The binder covers a surface of a bacterial SCP-2 sterol transfer family protein that runs from a short helix, across a strand and a loop, into the next helix. It offers exposed hydrocarbon side chains, lysines, and polar groups available for hydrogen bonding.

The target's sequence is: MIDQLFHDMEQQCDTTKVAKETSYYFSVDEARKTVFLSADGCRVVDGKATETADCVCKTSYTFLTRIWHEGYVPGVKDFLSGSIKSNNPAALQDLLKACGKI

The starting minibinder, of 93 residues, is: QLLLRRRISLRRLRRIFRRYRRRFVRVIRRLFGRISEEEAEEKYENFKESMEMAARQGTLQGFTAESFFGGMSPEEAREFAEAFYEMFADFFN

In silico complex, binder last:
Amino acid sequence: MIDQLFHDMEQQCDTTKVAKETSYYFSVDEARKTVFLSADGCRVVDGKATETADCVCKTSYTFLTRIWHEGYVPGVKDFLSGSIKSNNPAALQDLLKACGKI
Amino acid sequence: QLLLRRRISLRRLRRIFRRYRRRFVRVIRRLFGRISEEEAEEKYENFKESMEMAARQGTLQGFTAESFFGGMSPEEAREFAEAFYEMFADFFN
């Protein structure tokens, strides 16, 4: 389930929409994924593949599926409630734009 | 678009959060409606923790109006933004 969502992320990324090279570390429930977004596309690696990700994002699979499958756009209320946590919301937004989710 | 500095010292950031706690907790209570003061303070702490992480990592500029305000009514966005920009007035580029 979580693995498939990130696999789909790799396949759905539009390289022409990548604003800048950015690295992401996702904690989704117990799963850990590293995402490298670049002009060459989106590449997902299991676990923590970098110690210096530009964006760290913690959320649940349930919340992530709302964004990914239901068109939900996260906002300040979600960050305040803790449904999603990040040091870099703008970078998260860039990834979602590159993948056509917003 | 106004961007925060990439970094603010943790000491200074914590002082900012202490100074604006009561005001920002009121804004959170209005934003969520019928929540307790304790629930609103918990949400404020979540915000503080995210900002502290960003300050340590040099990513504070990632907290922008665009990245925060999706899914909010124009009135909710304005009230939160006003408080946020006042809170960090001295730290925009």

All structures here are computer models, and all effects on binding are predicted from them rather than measured. Each design adds mutations to the reference, the best binder so far, which is initially the starting sequence.

The first design combines F32W, F63D and E66H. Binder F32 rests against target K77, L80 and S81, F63 lies on target N87 and P89, and the backbone of E66 hydrogen-bonds to target Q93. Carrying these mutations, the binder is predicted to interact more weakly than the reference. The tryptophan keeps K77 and L80, but the aspartate only grazes target A90 and the histidine finds no steady partner. Binder T59 also loses its hydrogen bonds to N87. Replacing a ring with a small charged group plausibly unsettles this region.

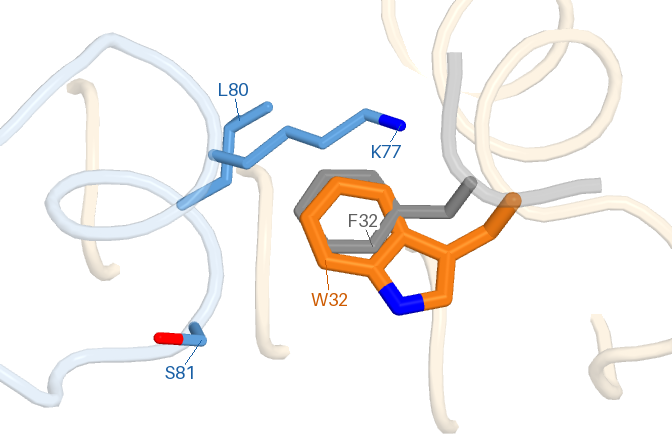
F32W beside target K77, L80 and S81, with the old side chain gray, the new one orange and target residues blue. Only one of the repeated predictions is pictured each time, with dashes for its possible hydrogen bonds; a bond that most other predictions lack is treated as absent in the text.

L31R comes with E66D. Binder L31, in the first helix, packs against target K77 and hydrogen-bonds to it through the backbone, while E66 bonds to target Q93. The pair renders the binder much less potent in the prediction. The aspartate preserves the Q93 bond, whereas the arginine brings positive charge close to K77. Repulsion in place of packing is the likely cost.

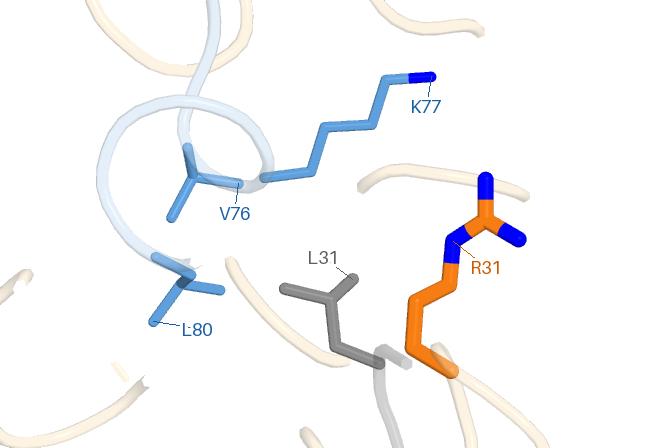
L31R with target V76, K77 and L80.

The next design joins G62P, F63L and S67G. Binder G62 makes a backbone hydrogen bond with target A90, F63 covers target N87 and P89, and S67 sits against target P89 and A90. The computed affinity trails far behind that of the reference. Proline, which has no amide hydrogen and restricts the backbone, makes no steady contact, and the leucine and glycine scarcely reach the target. Any of these losses could matter.

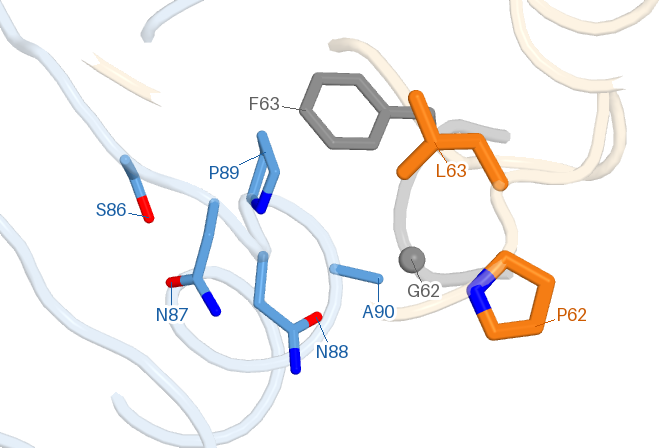
G62P and F63L with target S86, N87, N88, P89 and A90.

G62K alters the same A90-bonded glycine, and M72A shortens a binder loop residue that leans on target V76. There is reason to expect much weaker binding. The backbone bond disappears, the lysine approaches the like-charged target K20, and the alanine hardly reaches V76. Since proline also loses that bond, this loop may depend on glycine's flexibility.

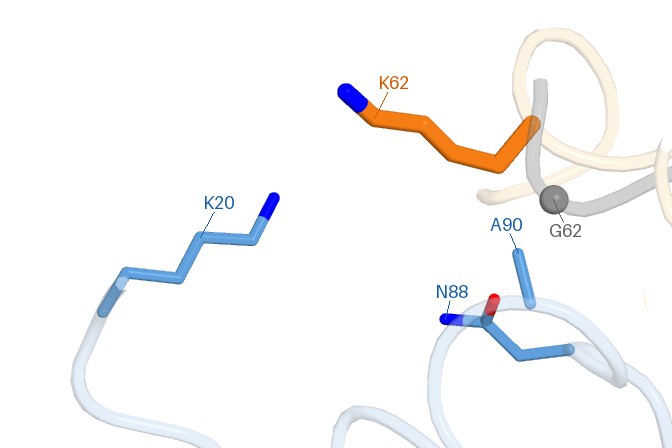
G62K with target K20, N88 and A90.

A54G, S67V and F68L are tested together. Binder A54 touches target N87, and S67 touches target P89 and A90. F68, in the third helix, packs against target V76, F79 and P89 and shares a backbone hydrogen bond with V76. The variant's predicted affinity falls sharply. Positions 54 and 67 make only glancing contact, 68 has no steady partner, and binder Q57 and T59 lose their bonds to N87. The disturbance is too widespread to assign to one mutation.

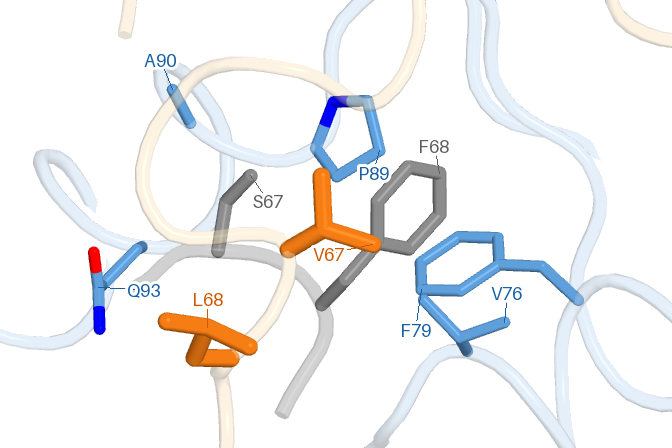
S67V and F68L with target V76, F79, P89, A90 and Q93.

F63E removes the ring over target N87 and P89, while E66F changes the residue whose backbone bonds to target Q93. The predicted result is a loss. The glutamate packs against target A90 instead, the new phenylalanine has no lasting contact, and binder T59 lets go of target N87 and N88. As with aspartate, an acid at 63 seems a poor substitute for a broad nonpolar face.

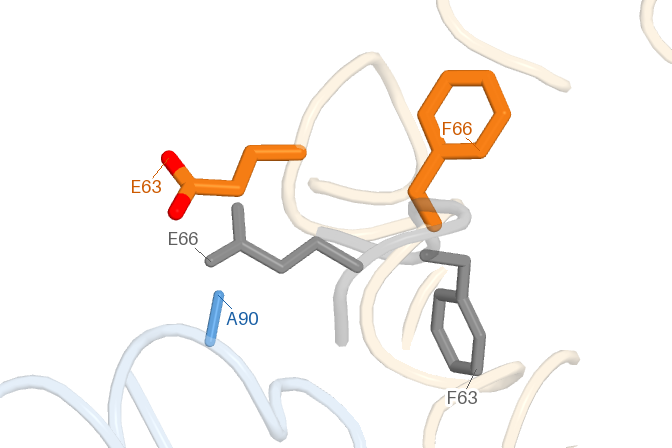
F63E and E66F near target A90, with the old binder laid onto the new pose.

Another design brings together F32Q, S50L and Q57L. Binder F32 packs against target K77, L80 and S81, S50 skims target S86 and N87, and Q57 hydrogen-bonds to N87. With these mutations, the modelled interaction is far weaker, and no reliable binding arrangement emerges. Glutamine offers less nonpolar surface and a leucine side chain cannot hydrogen-bond, but these explanations remain conjecture.

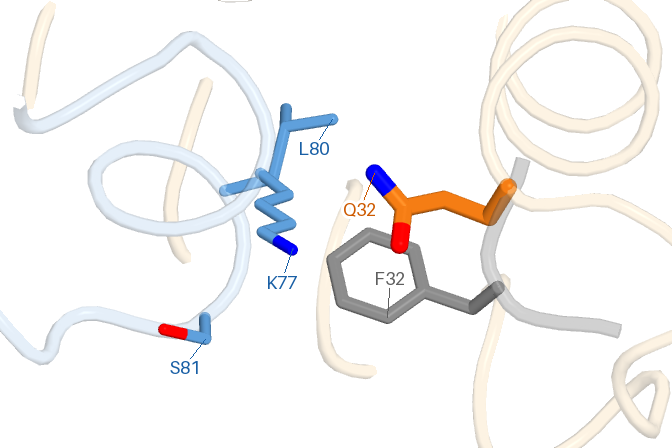
F32Q with target K77, L80 and S81.

K43Q, A54N and F63K change a binder lysine that lies against target L80, an alanine on target N87, and the ring over N87 and P89. They are predicted to make the binder far less potent, although the model cannot place it with confidence. Exchanging hydrocarbon contacts for polar groups may be responsible.

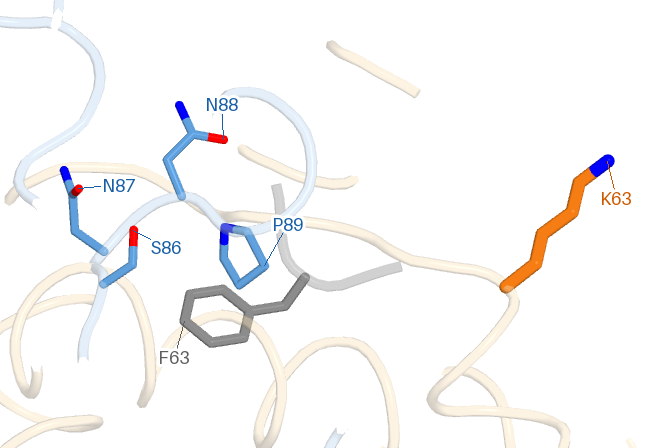
F63K with target S86, N87, N88 and P89, the variant laid onto the earlier design's pose.

S67V is next paired with G70Y. Binder S67 lies against target P89 and A90, and G70, in the following loop, only brushes target residues V73 to V76. The predicted affinity exceeds that of the reference. Valine keeps the serine's contacts and adds target Q93, while tyrosine reaches target V73 and I102. Both probably bury additional nonpolar surface, and valine evidently can fit here despite its earlier showing. This design becomes the reference.

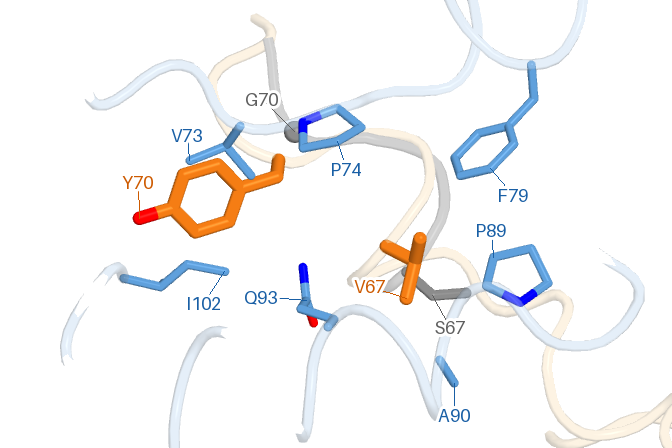
S67V and G70Y with target V73, P74, F79, P89, A90, Q93 and I102.

Q1N and P74K affect the binder's first residue and a proline in its fourth helix, neither in steady contact with the target. Binding is expected to be much weaker. The replacements make no steady contact either, and binder V67 loses target Q93. The contacts do not explain so large an effect, though the proline may help shape the binder.

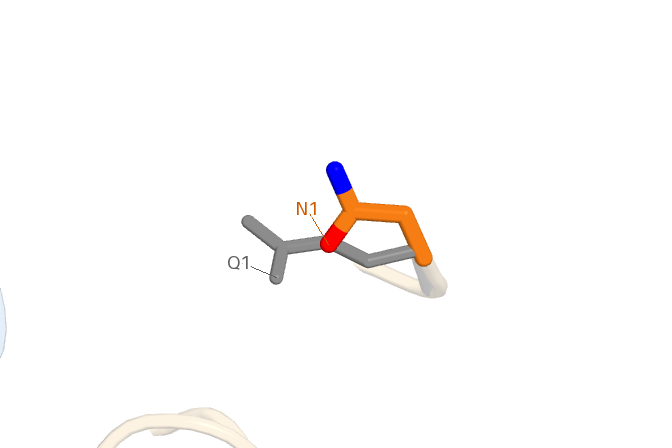
Q1N, with no target residue close enough to be drawn.

I8V changes a binder loop residue with no regular target partner, and F47L changes a second-helix residue that packs against target L80. The variant's computed affinity is essentially maintained. Leucine still meets L80, and binder S50 gains a hydrogen bond to the backbone of target S86, but Y70 loses target I102 and E66 loses a salt bridge to target K97. Gains and losses may cancel, and the reference stays.

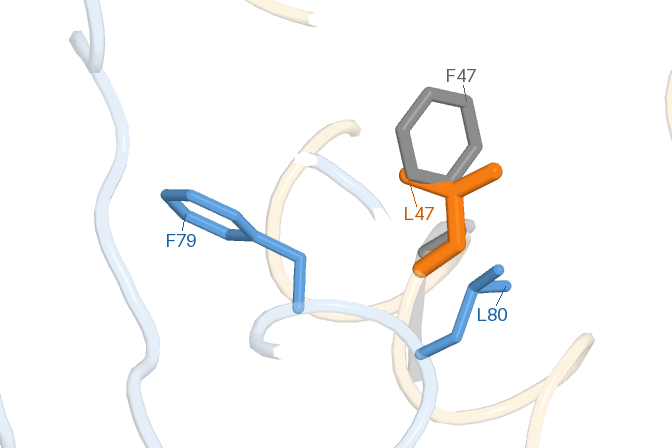
F47L with target F79 and L80.

F24I, I28F and F68M are introduced together. Binder F24 grazes target L80, I28 packs against it, and F68 contacts target V76, F79 and P89. The prediction is a large loss, with no trustworthy placement of the binder. All the replacements are hydrophobic, so shape may be the difficulty, perhaps within the binder's own core.

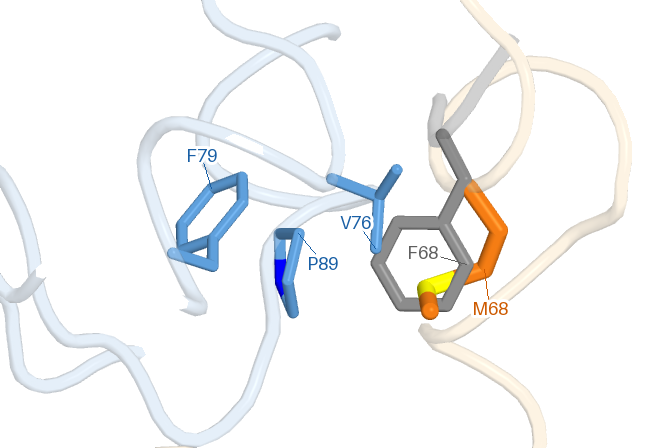
F68M with target V76, F79 and P89.

A54E accompanies F69K and E76D. Binder A54 sits against target N87, F69 packs on target V76, and E76 lies at the fringe of target K77. Carrying these, the binder is predicted to interact far more weakly, and its position is uncertain. Putting charges at close packing sites could be costly, since charged groups resist losing their water.

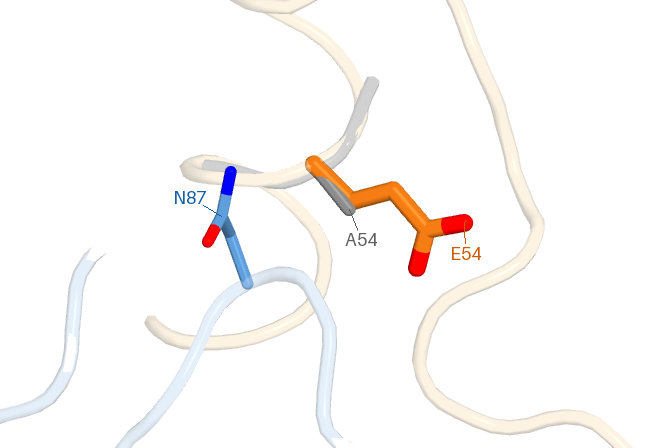
A54E beside target N87.

F47L returns at the contact with target L80, now with L3N, in a part of the binder that has no steady hold on the target. This combination renders the binder less potent in the model. Leucine again keeps L80, Y70 again loses target I102, and the asparagine finds no partner. The contacts do not show why this pairing fares worse than the one with I8V.

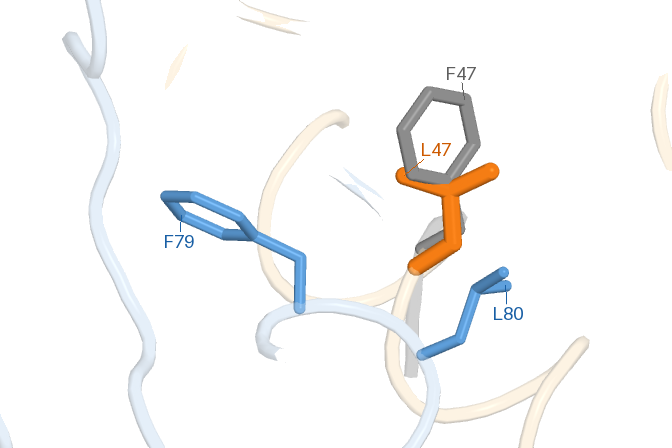
F47L beside target F79 and L80.

L31Y and M53F put rings in place of the binder leucine on target K77 and the methionine on target V56, S86 and N87. The predicted affinity falls well short of the reference's. Tyrosine scarcely meets K77. Phenylalanine spreads over target V56, K58, K85 and S86 but leaves N87, to which binder Q57 and T59 lose hydrogen bonds. Binder E49 also loses its salt bridge to target K85. The rigid ring may displace its polar neighbors.

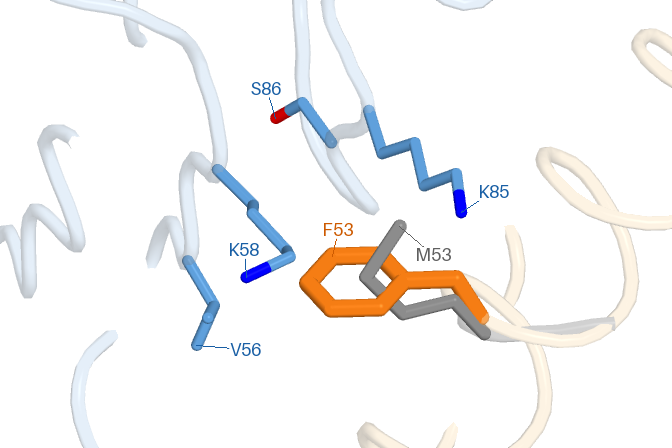
M53F with target V56, K58, K85 and S86, the old binder laid onto the new pose.

S50T and E66D are conservative mutations. Binder S50 lightly touches target K85, S86 and N87, and in this reference E66 forms a salt bridge with target K97. There is reason to expect weaker binding. Threonine remains a marginal contact, and aspartate only grazes target Q93. The shorter acid probably cannot reach the lysine.

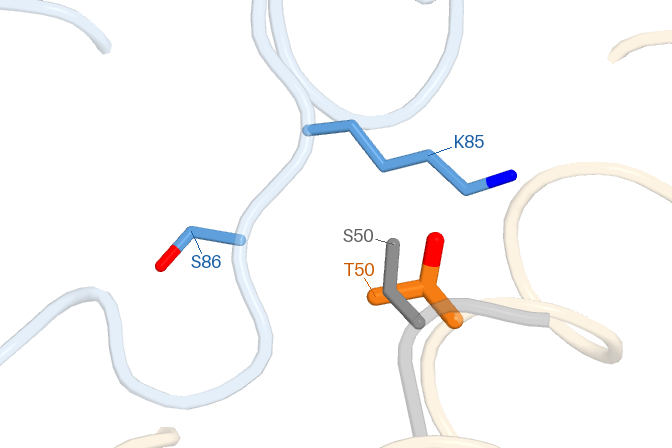
S50T with target K85 and S86.

M53F is tried with Y70G, replacing the binder methionine on target V56, S86 and N87 and the tyrosine on target V73 and I102. The variant's modelled affinity drops steeply. Glycine gives up the tyrosine's packing, and with phenylalanine at 53, binder Q57 and T59 again lose hydrogen bonds to N87. The repetition suggests that the ring disrupts this region, though its cost is never isolated.

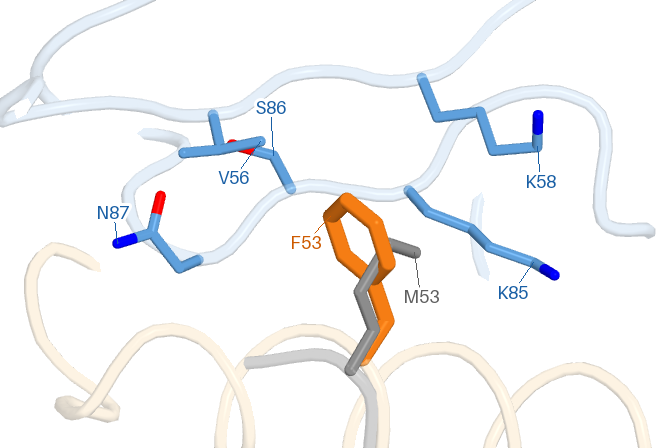
M53F with target V56, K58, K85, S86 and N87, the old binder laid onto the new pose.

E41N changes a second-helix binder residue with no steady target contact, and F68L shrinks the ring on target V76, F79 and P89. The predicted result is a gain. This time leucine retains the packing and backbone bond with V76. Binder F47 now reaches F79 and N46 packs against target L80 and G82, although T59 loses its bonds to target N87. The smaller residue may let the second helix settle closer, but its earlier loss of contact suggests that this depends on its neighbors, and E41N may contribute. This design becomes the reference.

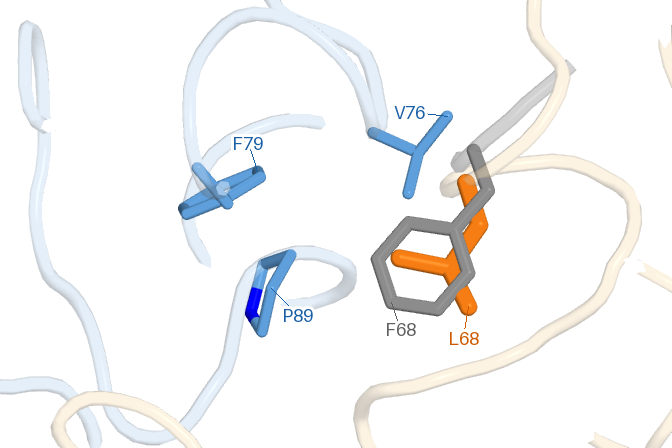
F68L with target V76, F79 and P89.

Q1N and L3N, at the binder's N terminus, are combined with A65P in its third helix. None of the original residues touches the target steadily. With these mutations, the predicted interaction is stronger than that of the reference. The new residues also stay clear, yet binder T59 recovers its hydrogen bonds to target N87 and Q57 packs against it, while F47 leaves target F79. The effect is presumably indirect, perhaps through proline stiffening the start of the helix. All three mutations are kept.

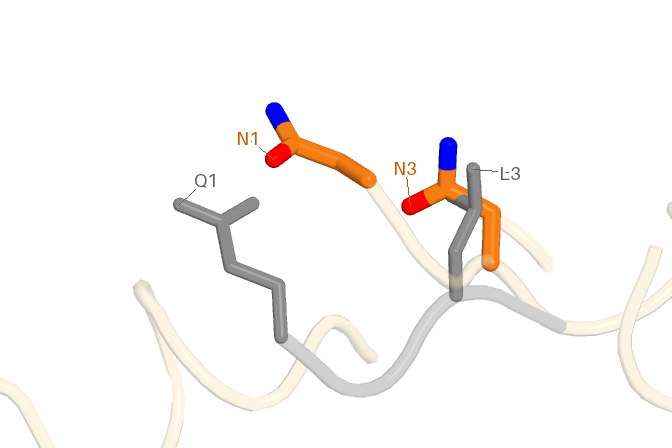
Q1N and L3N, the old binder laid onto the new pose, with no target residue close enough to be drawn.

This design is the best overall, with a confidently modelled interface and predicted binding far better than the start's. It carries Q1N, L3N, E41N, A65P, S67V, F68L and G70Y.

Its sequence is: NLNLRRRISLRRLRRIFRRYRRRFVRVIRRLFGRISEEEANEKYENFKESMEMAARQGTLQGFTPEVLFYGMSPEEAREFAEAFYEMFADFFN

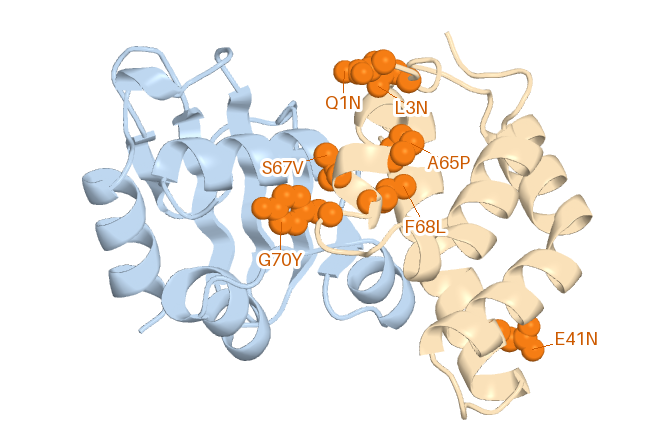
The final complex, with the target pale blue, the binder pale orange and side chains that differ from the start as orange spheres.

The predictions favor a binder that surrounds target V76 and L80 with hydrophobic side chains, supplied by I28, F32, F47, L68, F69 and F80, and lays L31 along target K77. They favor valine at 67 against target P89 and A90, together with tyrosine at 70 reaching target V73 and I102. Around target N87, the preferred arrangement is a flexible methionine at 53, a small alanine at 54, hydrogen bonds from Q57 and T59, and phenylalanine at 63, with G62 bonding to the backbone of A90. Binder N46 and S50 bond to the target's backbone, and E49 and E76 pair with target K85 and K77.

Because mutations always came in groups, the warnings are inferences. The models disfavor positive charge near the target's lysines, replacement of binder G62, F63 or A54, a ring at 53, and a shortened acid at 66. Hydrophobic bulk appears useful where it reaches uncovered target surface without disturbing the neighboring hydrogen bonds.